A minibinder for an AbiEii/AbiGii family nucleotidyl transferase

A phenylalanine sits in a loop of the target, beside strands bearing a proline, a lysine and acidic side chains. This mix of greasy and charged surface belongs to a nucleotidyl transferase of the AbiEii/AbiGii toxin family, and our binder is a 73-residue helical miniprotein. All structures and binding effects here come from computation, not experiment.

Target: MNTPPLNTAQLNDRVRTVARMHQTSEARVRRMLAAMIISQMLPSGVAVKGGMGIKLRMGEAGTRATADLDVFSADRSDLLTEDFATRLREGWGSVPASKGAKKKNPEAPDRVAFTGSLKRFPVHDPGLEKPQYLMHPFKVTLEFLGKPWSSLDVEVADPEVGEAASHSRTVDAELIELNGHFGFGDLQPVLLIDLEFQIAQKIHALTFLGDERPQDLVDLQLLWSAGPNVSKLRTYCERTFAFRRAQSWPPVPLRPMDGWEDRYRLARDETVVDGQSPVLEEIGAARDWLTGKISEI

Starting binder: DDRRERIRELMRRLHRRFDEFQRRRRRRDDDFDSDDEDDAYRAEFLYVKRAYYDFLRDGDPDDDLERLIRRLL

Structure prediction before any mutation:
Amino acid sequence: MNTPPLNTAQLNDRVRTVARMHQTSEARVRRMLAAMIISQMLPSGVAVKGGMGIKLRMGEAGTRATADLDVFSADRSDLLTEDFATRLREGWGSVPASKGAKKKNPEAPDRVAFTGSLKRFPVHDPGLEKPQYLMHPFKVTLEFLGKPWSSLDVEVADPEVGEAASHSRTVDAELIELNGHFGFGDLQPVLLIDLEFQIAQKIHALTFLGDERPQDLVDLQLLWSAGPNVSKLRTYCERTFAFRRAQSWPPVPLRPMDGWEDRYRLARDETVVDGQSPVLEEIGAARDWLTGKISEI
Amino acid sequence: DDRRERIRELMRRLHRRFDEFQRRRRRRDDDFDSDDEDDAYRAEFLYVKRAYYDFLRDGDPDDDLERLIRRLL
């Protein structure tokens, strides 16, 4: 347990220590910590999905490194943007007042550890009708004690018709432990998109011709290990495919694609803990696994 | 048809490039300032991805989609 870092050099040293404790890179710990901190400052009713959603459900070890923070909101984006910006300015976490401040006032209050700023990106004018984004792109820049420290891409999904409102609040015990090494304050549970809805969205993305990515096949194996309710999953798959109207349920089976073997292996490597991973080693076996799982739905 | 398959293959290439772009960003040092060019590239990718979904969902595109994809490649 831990007195919090008092400046960015100490914070970066703590990140290095945590990275060594968990046999991972400083960059991975920094990004995971940034995602956890930003998740604490999300507007009410915003649910986490995507790669950080997997970590909230299953922990840091055994999941892929996250590239960004994907969230979903039923609220209008204009109101979301202002609320999010305000929460980021209010900040999260505590660090004791500096020695100089305590010399002037022994009862000087704790400092806010992290604050953030939000940048929303405009639509470029490419000569097409103004299409709606699938995801609204933002960037959050975090400051530690007023100094820039890290940034993270944040993507806000549009509401989907027929989406169930039922989501749960959670944070995995490993993330709580990792945060505990820093001493900024306790993590609160984060609103997390329903497991079966997350799986349905990943199936759609992975099987959508031209959008196929081998890391989604890795993530699906992890998500399925969390034990989805099959009847509920069927309902969400049918709704997701019907709402998006880009392909029919069930999807065309995933076929072999050039360059996937290496990309799948790289993605799987990120899930290995002590030489072990529940993710199938061979991409052909993983494709067969997915076909079988879809047929059971 | 040949045009739809060409656009699908271009999107697969763009996804590979975007995955590499994101992988490089995951490895970067924490003193990263906002890079307007990187932020613009990400925003344009998401826009093109939506246009691609609309193309496959709603029918035949004009030439703008292929040109937009090639610009990001």

Each candidate is compared with the template, the best design so far. Mutations are always in the binder.

What is the expected outcome of leucine in place of Lys49 and arginine in place of Tyr53? Probably greatly diminished binding. In the template, both helix 2 residues hold the target's Asp211, lysine by a salt bridge and tyrosine by a hydrogen bond, and the tyrosine also rests on its Phe208. The candidate has no reliable pose, so losing these contacts is only a possible cause.

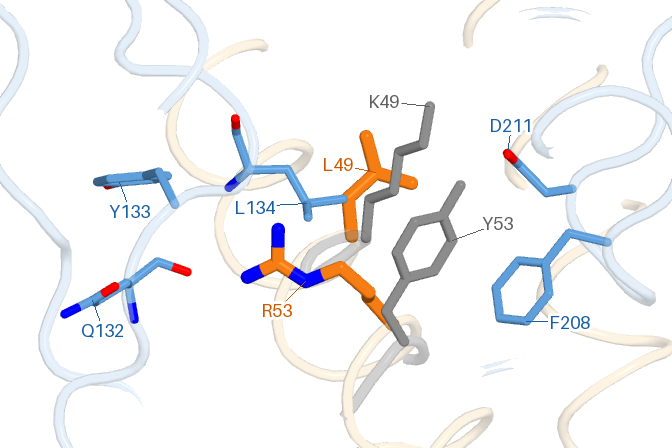
Leucine in place of Lys49 and arginine in place of Tyr53, overlaid on the template's pose near target Phe208 and Asp211, with old side chains gray, new ones orange and target residues blue. Here and below, any dashes link polar atoms that lie close in one sampled model; the text follows the consensus of the predictions, so the two can differ.

With tyrosine in place of Arg25, glutamate in place of Arg27, glycine in place of Ala40 and asparagine in place of Leu46, do we lose affinity? Yes, predicted affinity falls. Arg25, in helix 1, bonds to the target's Arg31 and Asp153, whereas tyrosine finds no lasting partner. Asn46 keeps target Pro137 but loses Glu155. Positions 27 and 40 make little contact, though glycine may loosen helix 2.

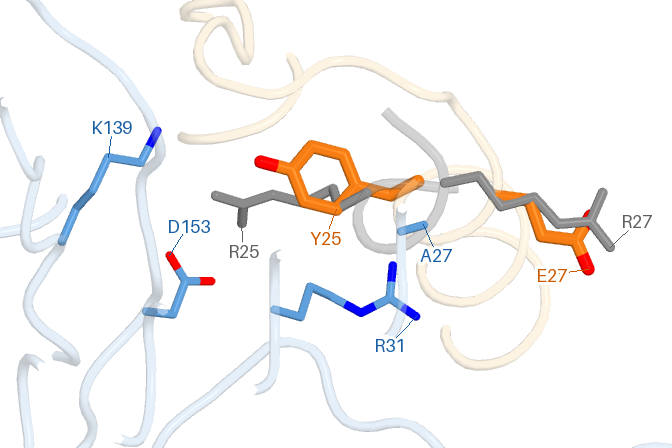
Tyrosine in place of Arg25 and glutamate in place of Arg27, with target Ala27, Arg31, Lys139 and Asp153.

What do glutamine in place of Arg26, phenylalanine in place of Leu46, histidine in place of Tyr47 and phenylalanine in place of Ala51 do to binding? They leave it essentially unchanged in the model. Gln26 gives up a salt bridge to target Glu270 but reaches Arg31. Phe46 adds target Met135, His47 trades Pro126 for His124, and Phe51 has no steady contact. Gains and losses may cancel.

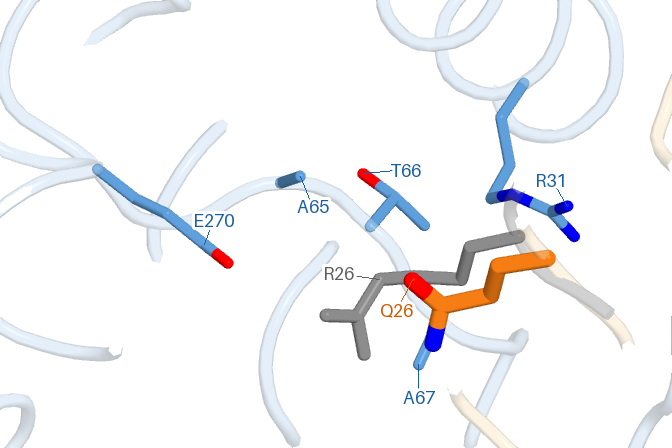
Glutamine in place of Arg26, with target Arg31, Ala67 and Glu270.

If the binder carried valine in place of Ala43 and phenylalanine in place of Asp54, would it bind more strongly? Yes, it is predicted to. On helix 2, valine lies against the target's Phe121, as alanine does. Asp54 only grazes target Pro131, while phenylalanine settles on Pro126, and the binder's Arg50 gains bonds to target Val123 and Asp125. Extra nonpolar surface plausibly suits these loops. This pair of mutations enters the template.

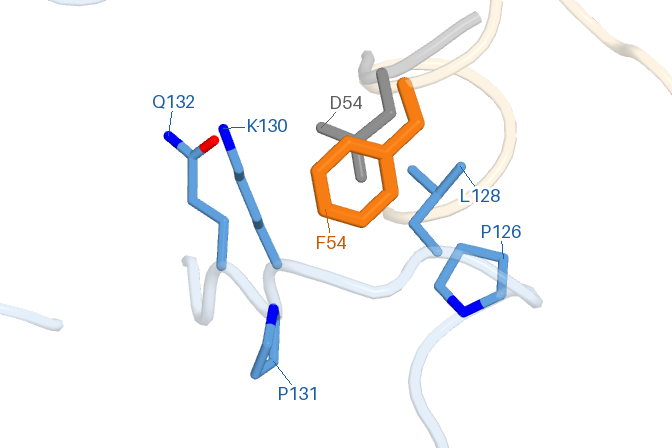
Phenylalanine in place of Asp54, with target Pro126, Leu128 and Pro131.

Do glutamate in place of Asp33, phenylalanine in place of Val43, tyrosine in place of Phe54 and alanine in place of Asp58 help, hurt or do neither? They hurt predicted binding. Phe43 adds contact with target Pro137, while the binder's Arg42 loses that proline and its bonds to the target backbone, suggesting crowding. Tyr54 moves from target Pro126 to Pro131. Positions 33 and 58 contribute little contact either way.

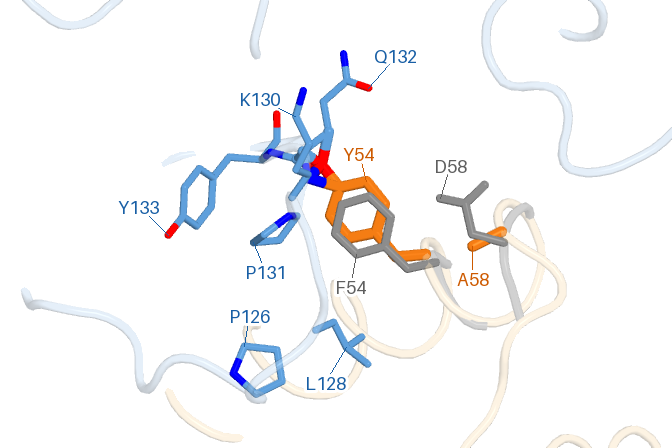
Tyrosine in place of Phe54 and alanine in place of Asp58, with target Pro126 and Pro131.

What should we expect from asparagine in place of Gln22, tyrosine in place of Arg28, lysine in place of Phe32 and phenylalanine in place of Asp39? Probably diminished binding. The loop residue Phe32 covers target Pro148, Trp149 and Ser150, which lysine abandons. Phe39, in helix 2, touches more surface than aspartate but cannot form its salt bridge with target Lys139, and the pose moves. Positions 22 and 28 remain marginal.

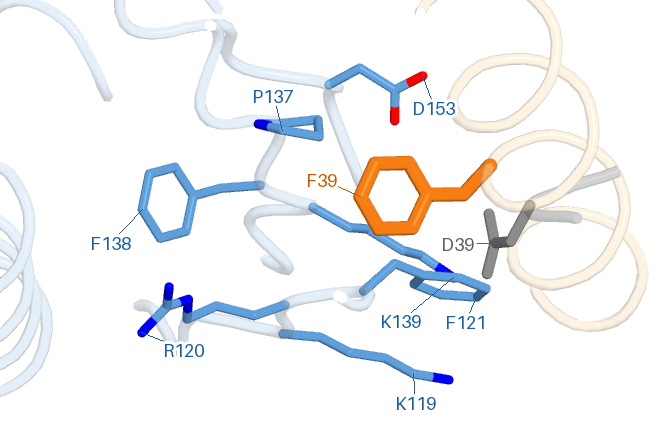
Phenylalanine in place of Asp39, with target Phe121, Pro137 and Lys139.

With leucine in place of Arg50 and valine in place of Ala51, do we lose affinity? Yes, predicted affinity falls sharply, and no dependable pose emerges. In helix 2, Arg50 bonds to the backbone of target Val123 and Met135 and pairs with Asp125, none of which leucine's side chain can do. That seems the likelier cause, though valine also changes a position resting on target Pro126.

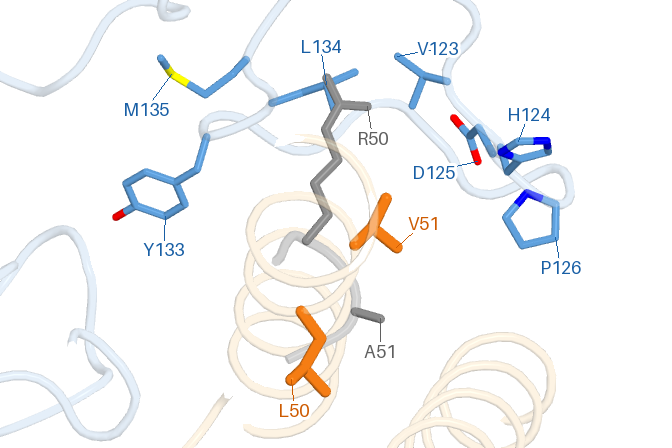
Leucine in place of Arg50 and valine in place of Ala51, with target Val123, Asp125, Pro126 and Met135.

What do asparagine in place of Arg27 and isoleucine in place of Leu46 do to binding? Computed binding stays about level. Position 27 still just brushes the target's Ala27. Isoleucine keeps target Pro137 and adds Val123, so this spot appears to accept several hydrophobic shapes.

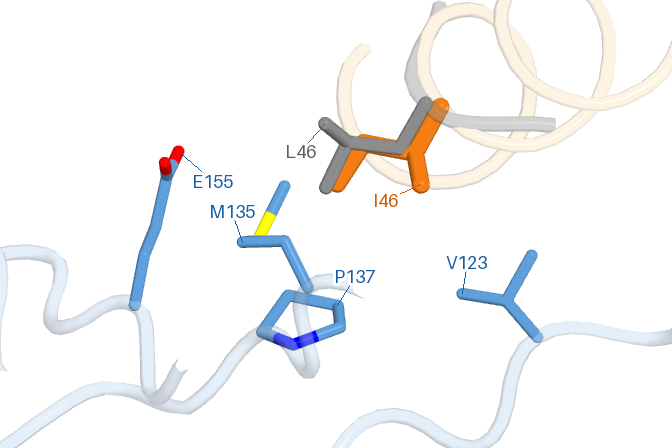
Isoleucine in place of Leu46, with target Val123 and Pro137.

Would serine in place of Asp19, glutamine in place of Arg28, leucine in place of Arg42 and lysine in place of Arg57 strengthen binding? No, it is predicted to weaken greatly. Ser19, in helix 1, loses aspartate's bonds to target Gln215 and Arg263. Arg42 reaches from helix 2 to the target's strands, engaging Pro137, Phe138 and Asp153 through Glu155, whereas leucine meets only Phe121. These losses probably outweigh the modest changes at 28 and 57.

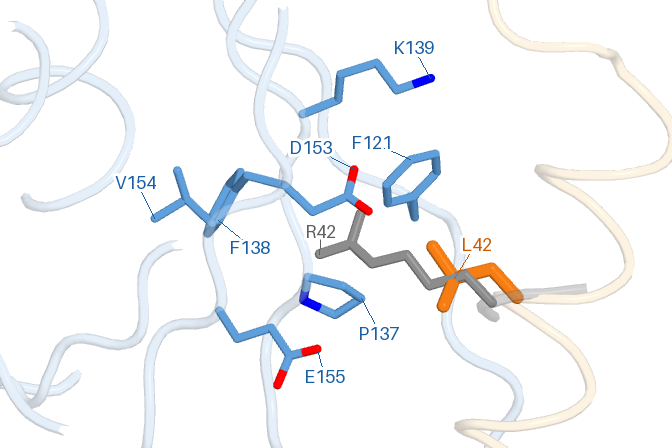
Leucine in place of Arg42, with target Phe121, Pro137, Asp153 and Glu155.

How do lysine in place of Arg25 and leucine in place of Asp39 rate? They hurt, by the prediction. Lys25 keeps the salt bridge to target Asp153 but loses the hydrogen bond with Arg31. Leu39 lies against target Phe121 and Lys139 without a charge to pair with the lysine, again suggesting that an acid suits this position.

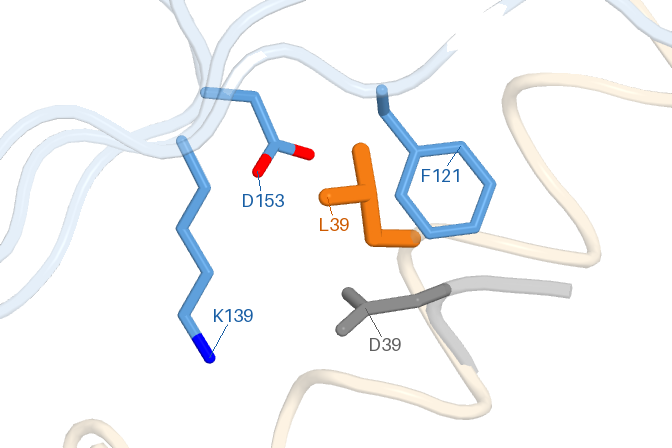
Leucine in place of Asp39, with target Phe121, Lys139 and Asp153.

What is the expected outcome of alanine in place of Arg26, leucine in place of Asp29, tryptophan in place of Arg42 and methionine in place of Leu56? Probably improved binding. Tryptophan gives up arginine's salt bridges but spreads over target Phe121, Pro137 and Asp153 through Glu155, and hydrogen-bonds to Asp68. Given the leucine result, reach and a hydrogen-bond donor may matter more here than charge.

Leu29 turns a glancing loop contact into packing on target Glu26 and Ala27. Ala26 keeps target Ala67, shedding both the Glu270 salt bridge and a like-charge approach to Arg64, while Met56 stays on Phe208. The mutations share the credit, and this candidate becomes the template.

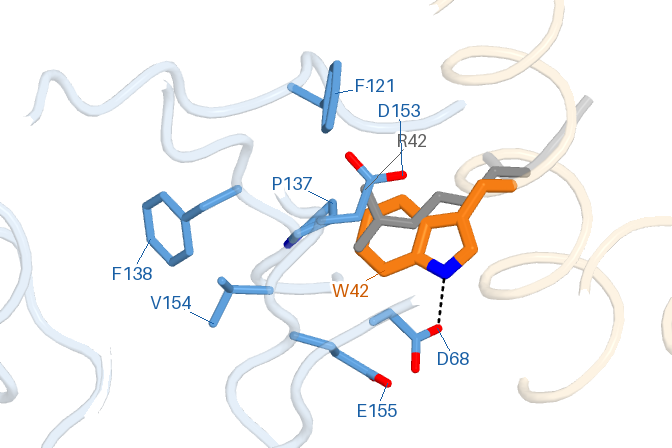
Tryptophan in place of Arg42, with target Asp68, Phe121, Pro137 and Glu155.

With proline in place of Arg16, phenylalanine in place of Arg25, aspartate in place of Ala26 and glutamate in place of Asp62, do we lose affinity? Yes, the predicted loss is large, with no trustworthy pose. Arg16 lies against target Arg263, and proline may break helix 1 there. Phenylalanine cannot keep Arg25's salt bridge to target Asp153, and Asp26 puts a charge where alanine meets target Ala67. Position 62 is peripheral.

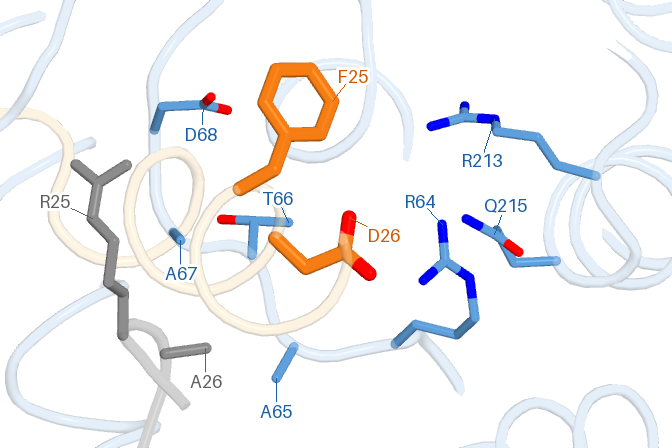
Phenylalanine in place of Arg25 and aspartate in place of Ala26, overlaid on the template's pose near target Ala67 and Asp68.

What do arginine in place of Gln22, glutamine in place of Asp39, leucine in place of Arg57 and asparagine in place of Leu68 do to binding? They impair it in the model. Arg22 pairs with target Asp68 and Glu155, but the binder's Trp42 loses its bond to that aspartate, and Gln39 loses target Lys139. Leu57 removes a like charge beside target Arg245, evidently not enough to compensate. Asn68, away from the interface, might destabilize helix 3.

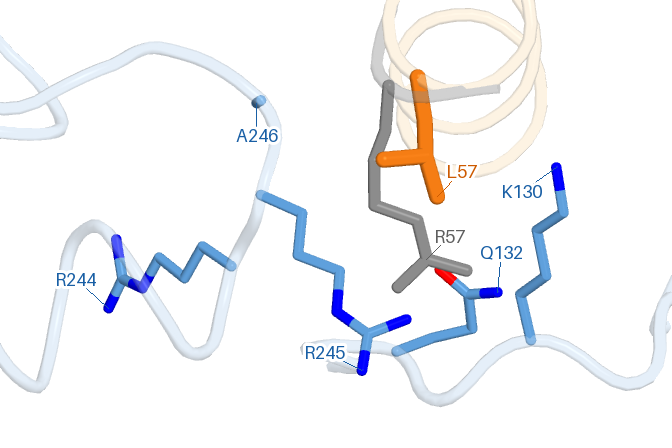
Leucine in place of Arg57, with target Lys130, Arg245 and Ala246.

If the binder carried tyrosine in place of Arg8, glutamine in place of Leu29, glutamate in place of Asp31 and glutamine in place of Phe32, would it bind more strongly? No, predicted binding stays about the same. Tyr8 keeps target Leu209. The pose shifts, and Glu31 loses aspartate's salt bridges to target Arg30 and Arg31. Gln29 trades packing for hydrogen bonds to target Arg31, Ser151 and Asp153, and Gln32 bonds to the backbone of Trp149, perhaps making up the difference.

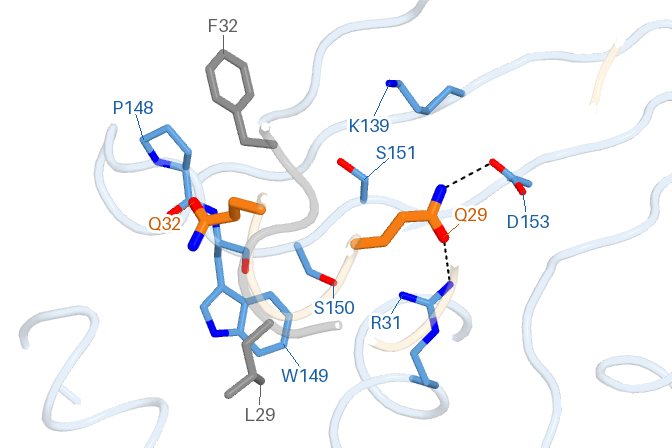
Glutamine in place of Leu29 and of Phe32, with the template overlaid on the new pose near target Arg31, Trp149, Ser151 and Asp153.

The best design overall carries Ala26, Leu29, Trp42, Val43, Phe54 and Met56. It has a confidently modelled interface and is predicted to bind far better than the start.

Final binder: DDRRERIRELMRRLHRRFDEFQRRRARRLDDFDSDDEDDAYWVEFLYVKRAYYFFMRDGDPDDDLERLIRRLL

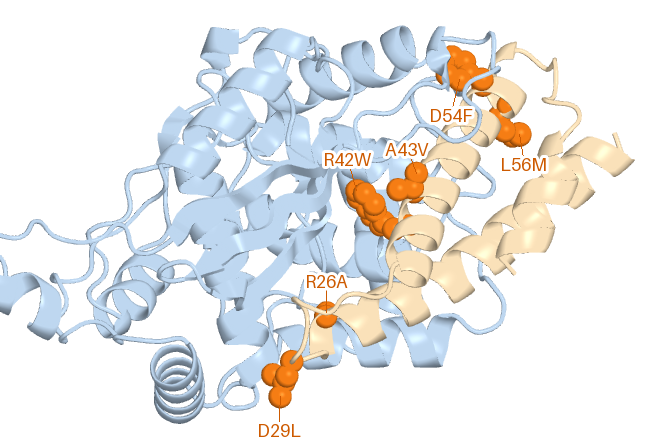
The final complex, with the target pale blue, the binder pale orange and side chains that differ from the start as orange spheres.

What does this target want? Since mutations come in groups, each preference is an inference. The predictions favor a large hydrogen-bonding side chain at binder position 42, over target Phe121 and Pro137, with a compact hydrophobic neighbor at 43 and another hydrophobic residue at 46. They favor aromatics at 52 and 53 on target Phe208, and phenylalanine at 54, which ends up against target Gln132 and Tyr133.

Around this packing, they favor keeping the binder's charged contacts: Asp19 with target Arg263, Arg25 with Asp153, Asp39 with Lys139, and Arg50, which finally pairs with Asp158. The binder's loop at 29 to 32 accepts either packing or hydrogen bonds. The predictions argue against leucine at 42 or 50, an uncharged residue at 39, replacing Lys49 and Tyr53 together, and proline within helix 1.